Antibody variants against a Myxococcia polyhydroxyalkanoic acid system protein

The surface covered by this antibody Fv, on a polyhydroxyalkanoic acid system protein from Myxococcia, ran from a helical patch of methionines and alanines, across a glycine-rich loop bearing a leucine, to strands lined with lysines. All structures and binding outcomes here were computed, not measured.

Target sequence: MAKVVVQQNHSLSPDEAISKIAGFQEMMAKYGVKAKWKGHHADLKGLGVSGSIDVSDSEVVVTLKLGMMAKAAGVDADRLKKSIEKRLGPALSDG

Starting antibody: VH: QVQLVQSGAEVKKPGASVKVSCKAFGYNFTMVFIHWVRQAPGQGLEWVGWIDMSRGSTNYAQKFQGRVTMTRDTSISTAYMELSRLRSDDTAVYYCARYHLLKAEETIWGQGTMVTVSS VL: DIQMTQSPSSVSASVGDRVTIACRASESVDYYLNWYQQRPGKAPQLLIYAADDLLSGVPSRFSGSGSGTDFTLTINSLQPEDFATYYCQQSYSTPFTFGGGTKLEIK

Predicted starting complex, target first:
């Protein structure tokens, strides 16, 4: 199973960081991946993709696991990683 | 309530083949898979395989490898499952199910097609 | 192949009862676990995907939990229309195997 890990540093509080990534969460929801939060940890769940978001005082870590149906549909882990980095970095750098 | 439309019941002799059709919902098949699942009388569910409706690629349970062929014709929104060299233990209801990789709410099953294999 | 062991194979309960059905995978399937309801003579219907996400229109008395190898379907305040057979299915790796089913009979 292909795994994608994106780490992004930040200087915000965890609550502020979660607020800043709302656009990323909206983007993922368009692709059928719902975030379910408990504190500063979220489970990410879809039919063919699962994962997590972990938010600390200093970083956000997004982890995705691609199931066999996603791989068969041509979902490319490297392109997905770059797409996530492209969205996550700017969201957290605005402070 | 809402169901995919499958072809009618079939009675076959051992050694024959059967081809079941399944009218898939919708016209945009990006990220759509048709799964085939069978259920022998009084028994549980058994996964047969899938076909990616847009790419045409397939995945079959090893038990059916060499006897099953799944195809589709997106111009008429239809998937097919053909099972060859039928045996009496292939007697089952064969279901198709539409799965969208990302949209679980779009999951729809067909009504089932009874295939009876008897001498 | 990932084996899915479902228990109990049958249960008899009264309206208003709480019923719990277990499903165990032979190896981790992460959150890739579906629950289906099959009423007599009907096709299966997806109730829950990703272990605990209810489809729209599924009553809130249904819930799912678990990850990895151990999963549970719970029906709170059982209703007469819940008479059916319930199946778990892993969708982690092919073949997407089902559990053996749990027949729920209403007293």
């Amino acid at each position: 199973m292909a795994k994608v890990v994106v780490q992004q540093n930040h200087s915000l509080s965890p609550d502020e960081a979660i607020s800043k990534i709302a656009g990323f969460q909206e983007m993922m929801a368009k692709y059928g991946v719902k975030a379910k939060w408990k504190g500063h940890h979220a489970d990410l769940k879809g039919l063919g993709v699962s994962g997590s978001i972990d938010v600390s005082d200093s970083e956000v870590v997004v982890t995705l696991k691609l199931g066999m149906m996603a791989k068969a549909a041509g979902v490319d882990a490297d392109r997905l990683k770059k797409s996530i980095e492209k969205r996550l970095g700017p969201a957290l750098s605005d402070g | 309530q809402v169901q995919l439309v499958q072809s009618g019941a079939e009675v076959k002799k051992p050694g024959a083949s059967v081809k079941v059709s399944c009218k898939a919902f919708g016209y945009n098949f990006t990220m759509v898979f048709i799964h085939w699942v069978r259920q022998a009388p009084g028994q549980g569910l058994e996964w047969v395989g899938w076909i990616d409706m847009s790419r045409g690629s397939t995945n079959y349970a090893q038990k059916f490898q060499g006897r099953v062929t799944m195809t589709r014709d997106t111009s008429i929104s239809t998937a097919y499952m053909e099972l060859s060299r039928l045996r009496s233990d292939d007697t089952a209801v064969y279901y198709c199910a539409r799965y969208h990789l990302l949209k679980a709410e779009e999951t729809i099953w067909g009504q089932g097609t009874m295939v009876t294999v008897s001498s | 192949d990932i084996q899915m062991t479902q228990s109990p194979s049958s249960v008899s309960a009264s309206v208003g009862d709480r019923v719990t059905i277990a499903c165990r995978a032979s190896e981790s399937v992460d959150y890739y676990l579906n629950w289906y309801q099959q009423r007599p003579g009907k096709a299966p219907q997806l109730l829950i995907y990703a272990a605990d996400d209810l489809l729209s229109g599924v009553p809130s008395r249904f819930s799912g939990s678990g990850s990895g190898t151990d999963f549970t379907l719970t029906i709170n305040s059982l209703q007469p229309e819940d008479f059916a057979t319930y199946y778990c299915q892993q969708s982690y790796s092919t073949p997407f195997t089902f559990g053996g089913g749990t027949k729920l009979e209403i007293k």

Numbering is sequential along each chain. Initially, the heavy chain covered the target helix around Met69, the light chain faced the strands around Lys45, and both reached Leu47.

The first variant changed light-chain Ala50, which rested against target Lys45, to Tyr. It was predicted to bind worse than the start. No reliable complex emerged, so crowding by the larger ring was only a plausible explanation.

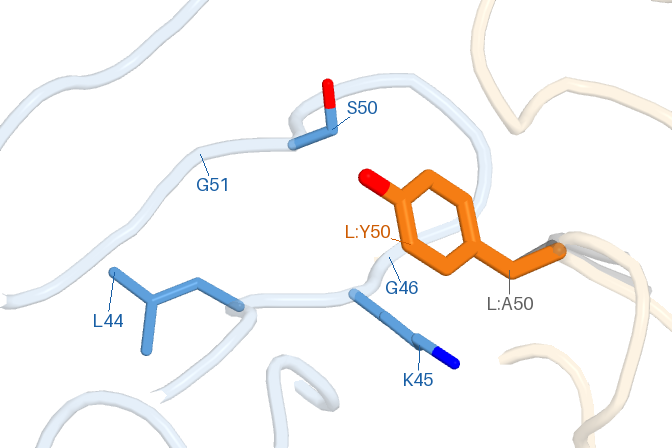
Light-chain Ala50 to Tyr, with the old side chain gray, the new one orange, and target residues including Lys45 and Gly46 blue. Only one of the repeated predictions is pictured each time, with dashes for its possible hydrogen bonds; the text goes by what most predictions agree on, which may be fewer bonds.

Light-chain Tyr49 to Asn replaced a framework residue that hydrogen-bonded to target Lys34 and touched Leu47. The prediction was about level, and the start remained the current lead. Asn kept the Leu47 contact without the hydrogen bond, suggesting that bond was dispensable.

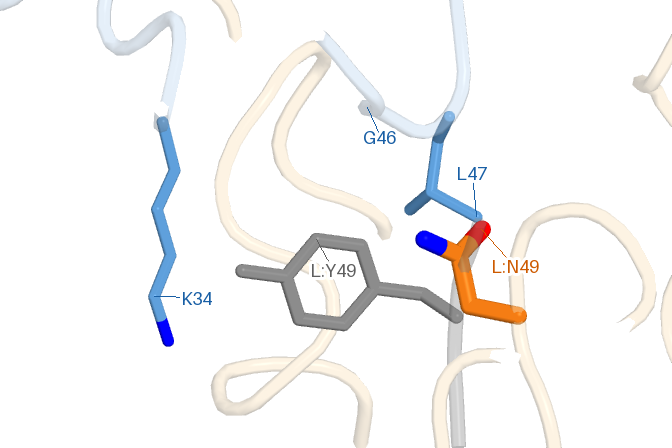
Light-chain Tyr49 to Asn, beside target Lys34, Gly46 and Leu47.

Heavy-chain Ala104 to Trp enlarged a CDR-H3 residue lying against target Leu47. It scored about the same and was not kept. Trp also reached target Gly32, but light-chain Ser93 lost target Met68, so gains and losses may have cancelled.

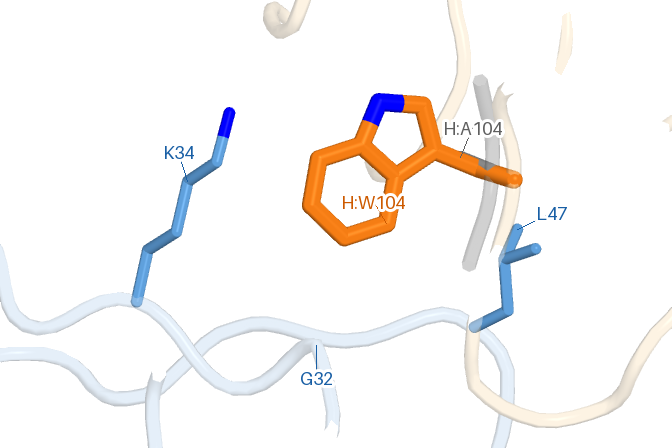
Heavy-chain Ala104 to Trp, near target Gly32, Lys34 and Leu47.

The next variant combined heavy-chain His100 to Met with light-chain Tyr31 to His, Tyr32 to Leu and Phe96 to Trp. His100 and Phe96 had grazed target Leu47 and Met69, respectively. Tyr31 had contacted target Asp43 and Lys45, while Tyr32 hydrogen-bonded to the target backbone at Gly48, Ser50, Lys65 and Gly67. The combination came out far behind in the prediction and could not be placed reliably. Leucine lacks the hydroxyl for those backbone bonds, making it a suspect, though no edit was isolated.

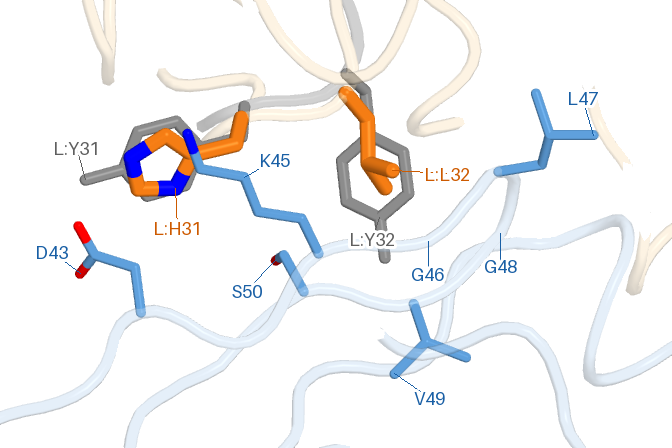
Light-chain Tyr32 to Leu and Tyr31 to His, with target Asp43, Lys45, Gly48 and Ser50.

Light-chain Asp53 to Ile replaced a CDR-L2 residue that formed a salt bridge with target Lys36. This variant was predicted to bind far better and became the current lead. Ile lay against target Lys34 and Lys45, while heavy-chain Tyr99 gained contact with target Leu47 and light-chain Tyr49 with target Gly46. Lysine carries a long hydrocarbon stem beneath its charge, and covering those stems probably suited this position better than another acid did.

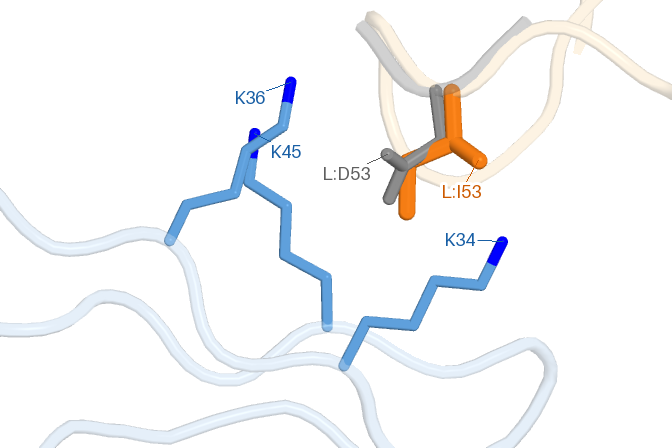
Light-chain Asp53 to Ile, among target Lys34, Lys36 and Lys45.

Heavy-chain Trp50 to Phe altered a CDR-H2 ring that spanned target Met68, Met69 and Ala72. The result was expected to be a much weaker binder than the current lead. Phe retained only Ala72, and light-chain Thr94 lost target Met68, although light-chain Phe96 picked it up. The broader indole apparently covered the methionines in a way a single ring could not.

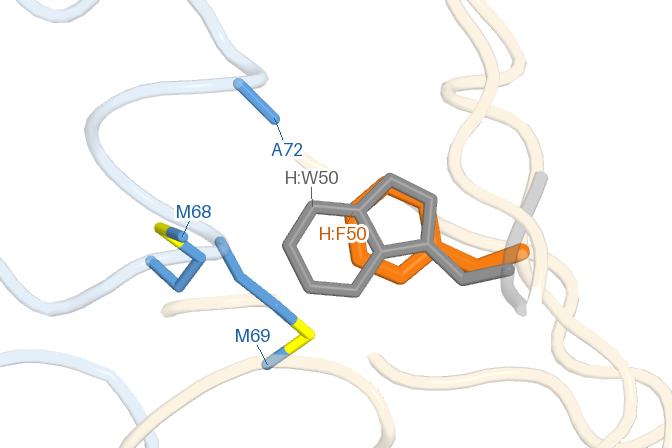
Heavy-chain Trp50 to Phe, facing target Met68, Met69 and Ala72.

Light-chain Tyr31 to Ser shortened a CDR-L1 residue that hydrogen-bonded to target Asp43 and leaned on Lys45. It was inferior by the score and was set aside. Ser only brushed target Ser50, so the tyrosine's contacts may have mattered in this background.

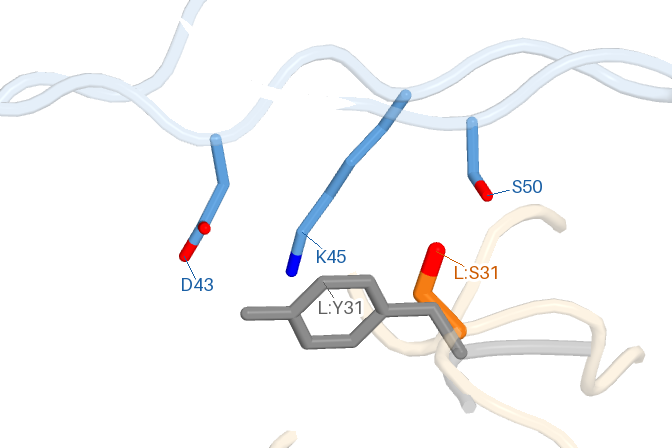
Light-chain Tyr31 to Ser, near target Asp43, Lys45 and Ser50.

Another variant joined heavy-chain Ala104 to Ile with light-chain Tyr32 to Leu, Ser93 to Glu and Thr94 to Met. Ala104 had touched target Leu47, and Tyr32 had hydrogen-bonded to target Ser50, Lys65 and Gly67. Thr94 and, faintly, Ser93 had met target Met68. By the model, this variant was far less likely to bind. Its placement was too uncertain to read contacts from. Tyr32 to Leu had now appeared in both poorly ranked combinations, which strengthened the suspicion without proving it.

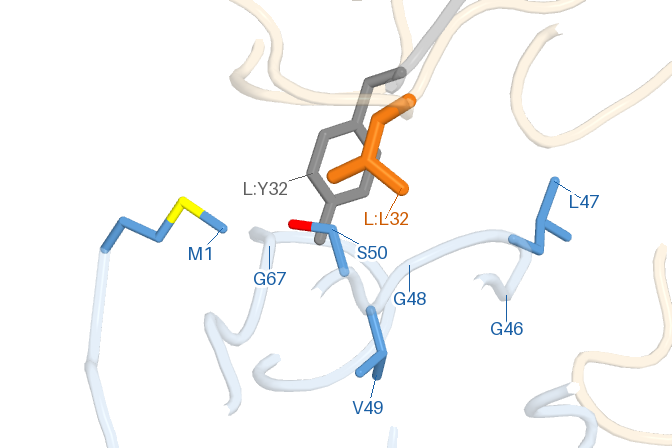
Light-chain Tyr32 to Leu, with target Gly48, Val49, Ser50 and Gly67.

Heavy-chain Leu102 to Ile was then tried with light-chain Tyr49 to Arg, Asp52 to Lys and Ile53 to Phe. Leu102 had contacted target Tyr31, and Tyr49 target Gly46 and Leu47. Asp52 had formed salt bridges with target Lys36 and Lys45, while Ile53 covered target Lys34 and Lys45. The set was predicted to bind far worse and gave no dependable arrangement. Repulsion between the added positive charges and the target lysines was a likely, though unisolated, cause.

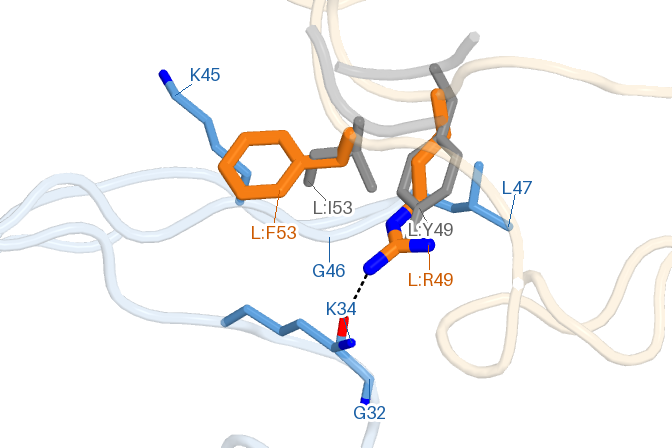
Light-chain Tyr49 to Arg and Ile53 to Phe, near target Lys34, Lys45 and Leu47.

Heavy-chain Ala104 to Pro revisited the position beside target Leu47. It came out ahead in the prediction and joined light-chain Ile53 in the current lead. Pro touched the same leucine, so the contacts did not explain the gain. Since Trp had made little difference, restraint of the loop seemed likelier than added bulk.

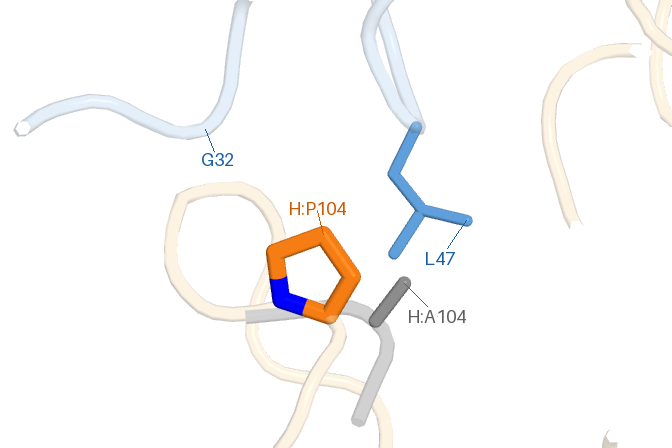
Heavy-chain Ala104 to Pro, beside target Gly32 and Leu47.

Light-chain Tyr31 to Ser was repeated on this new background, where the tyrosine still engaged target Asp43 and Lys45. Predicted binding was essentially unchanged, and the current lead stayed. Ser skimmed target Lys45 and Ser50. Light-chain Ala50 gained a backbone hydrogen bond to target Lys45, while light-chain Asp30 lost its bond to target Ser50. The tyrosine's value apparently depended on context.

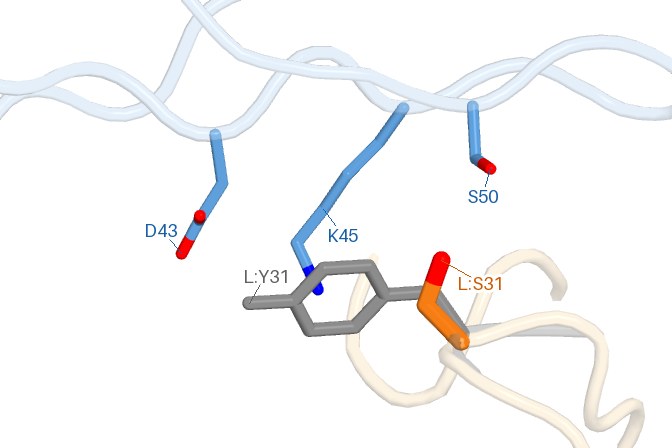
Light-chain Tyr31 to Ser, shown with target Asp43, Lys45 and Ser50.

Light-chain Phe96 to Asp changed a CDR-L3 ring that sat against target Met69. The variant was far inferior by the score. Asp made no lasting target contact, and light-chain Thr94 lost target Met68. A short, charged side chain was probably a poor match for this greasy patch.

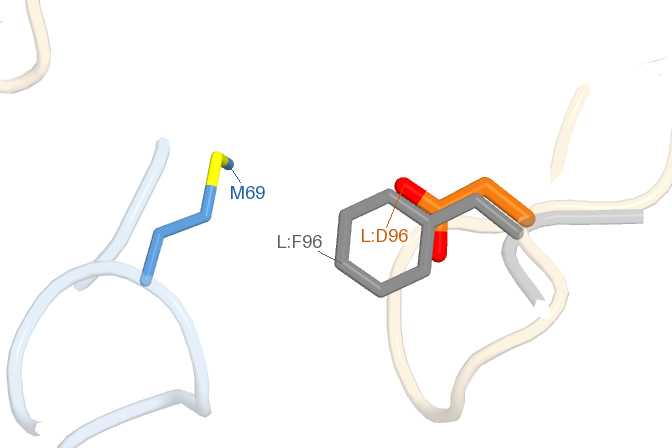
Light-chain Phe96 to Asp, next to target Met69.

Light-chain Asp52 to Gly removed a side chain that, in the current lead, formed a salt bridge with target Lys45. This was expected to be a far weaker binder. Gly had no consistent contact, and light-chain Ile53 lost a contact with target Lys36. The charge pairing probably mattered, though glycine may also have loosened the loop.

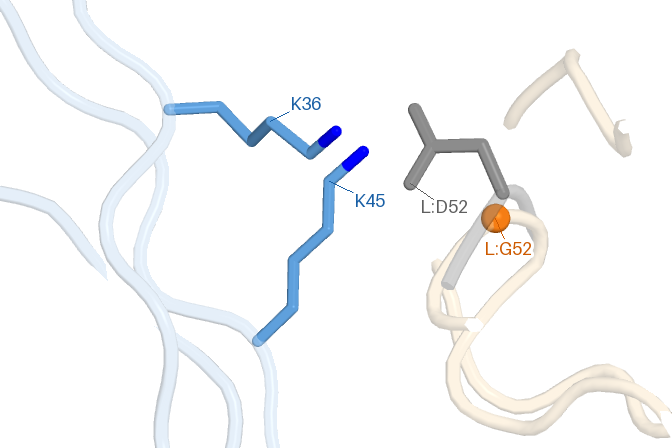
Light-chain Asp52 to Gly, with target Lys36 and Lys45.

Heavy-chain Asp52 to Leu, His100 to Asp and Glu105 to Asp came together with light-chain Tyr31 to Ser. Asp52 had grazed target Ala72 and Ala73, His100 had brushed target Leu47, Glu105 had no stable partner on the target, and Tyr31 contacted target Asp43 and Lys45. This variant was predicted to bind better and became the current lead. Leu52 settled against target Ala73, and Asp105 formed a salt bridge with target Lys34, while Asp100 and Ser31 made only marginal contact. The nonpolar contact and the charge pair could each have helped, but neither was tested alone.

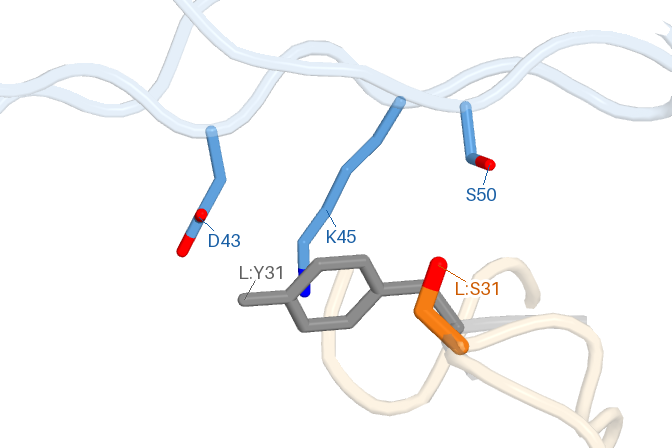
Light-chain Tyr31 to Ser, alongside target Asp43, Lys45 and Ser50.

Heavy-chain Leu101 to Phe changed a CDR-H3 residue nestled among target Leu47, Met69 and Ala70. It came out behind in the prediction and was dropped. Phe kept Met69 and Ala70 but traded Leu47 for Gly48, suggesting that a branched side chain fitted between loop and helix better than a flat ring.

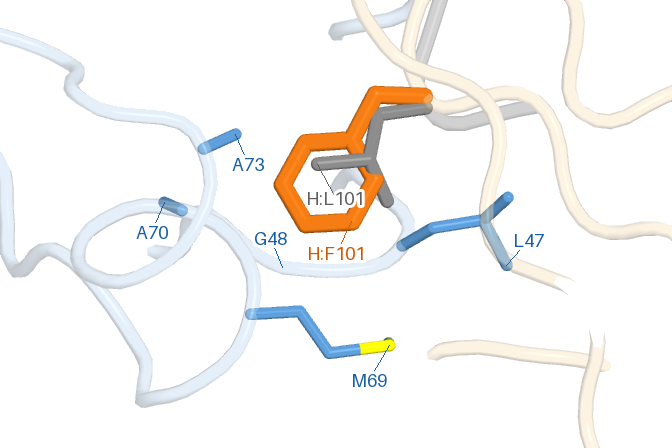
Heavy-chain Leu101 to Phe, among target Leu47, Gly48, Met69 and Ala70.

The best design overall carried heavy-chain Asp52 to Leu, His100 to Asp, Ala104 to Pro and Glu105 to Asp, plus light-chain Tyr31 to Ser and Asp53 to Ile. It was predicted to bind far better than the start, with a confidently modelled interface.

Final antibody: VH: QVQLVQSGAEVKKPGASVKVSCKAFGYNFTMVFIHWVRQAPGQGLEWVGWILMSRGSTNYAQKFQGRVTMTRDTSISTAYMELSRLRSDDTAVYYCARYDLLKPDETIWGQGTMVTVSS VL: DIQMTQSPSSVSASVGDRVTIACRASESVDSYLNWYQQRPGKAPQLLIYAADILLSGVPSRFSGSGSGTDFTLTINSLQPEDFATYYCQQSYSTPFTFGGGTKLEIK

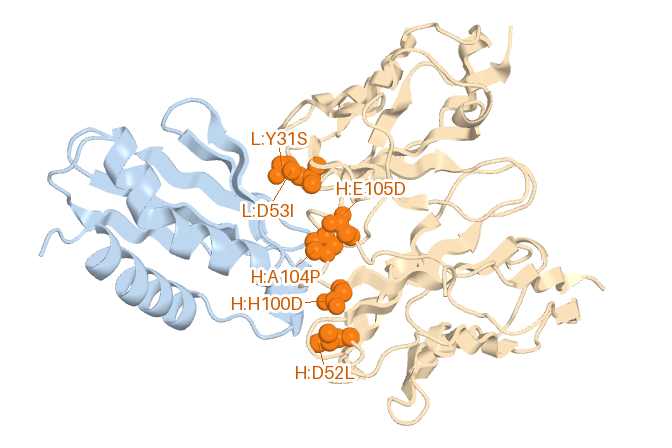
The whole final complex, with the target pale blue, the antibody pale orange, and side chains that differ from the start as orange spheres.

Over the target helix from Met68 to Ala73, the predictions favored broad nonpolar cover, especially heavy-chain Trp50 and Leu101 and light-chain Phe96, with heavy-chain Phe33 and Leu52 also in contact. Beside target Leu47 they favored proline at heavy-chain position 104. Light-chain Tyr32 appeared worth keeping for its hydrogen bonds to the target backbone, though it was never changed alone.

At the target lysines, they favored an acid at light-chain position 52 to meet the charges and an aliphatic residue at 53 to cover the stems, with heavy-chain Asp105 possibly helping. They disfavored a bulky ring at light-chain 50 or heavy-chain 101, a smaller ring at heavy-chain 50, an acid at light-chain 96 and, less certainly, positive charges facing the lysines.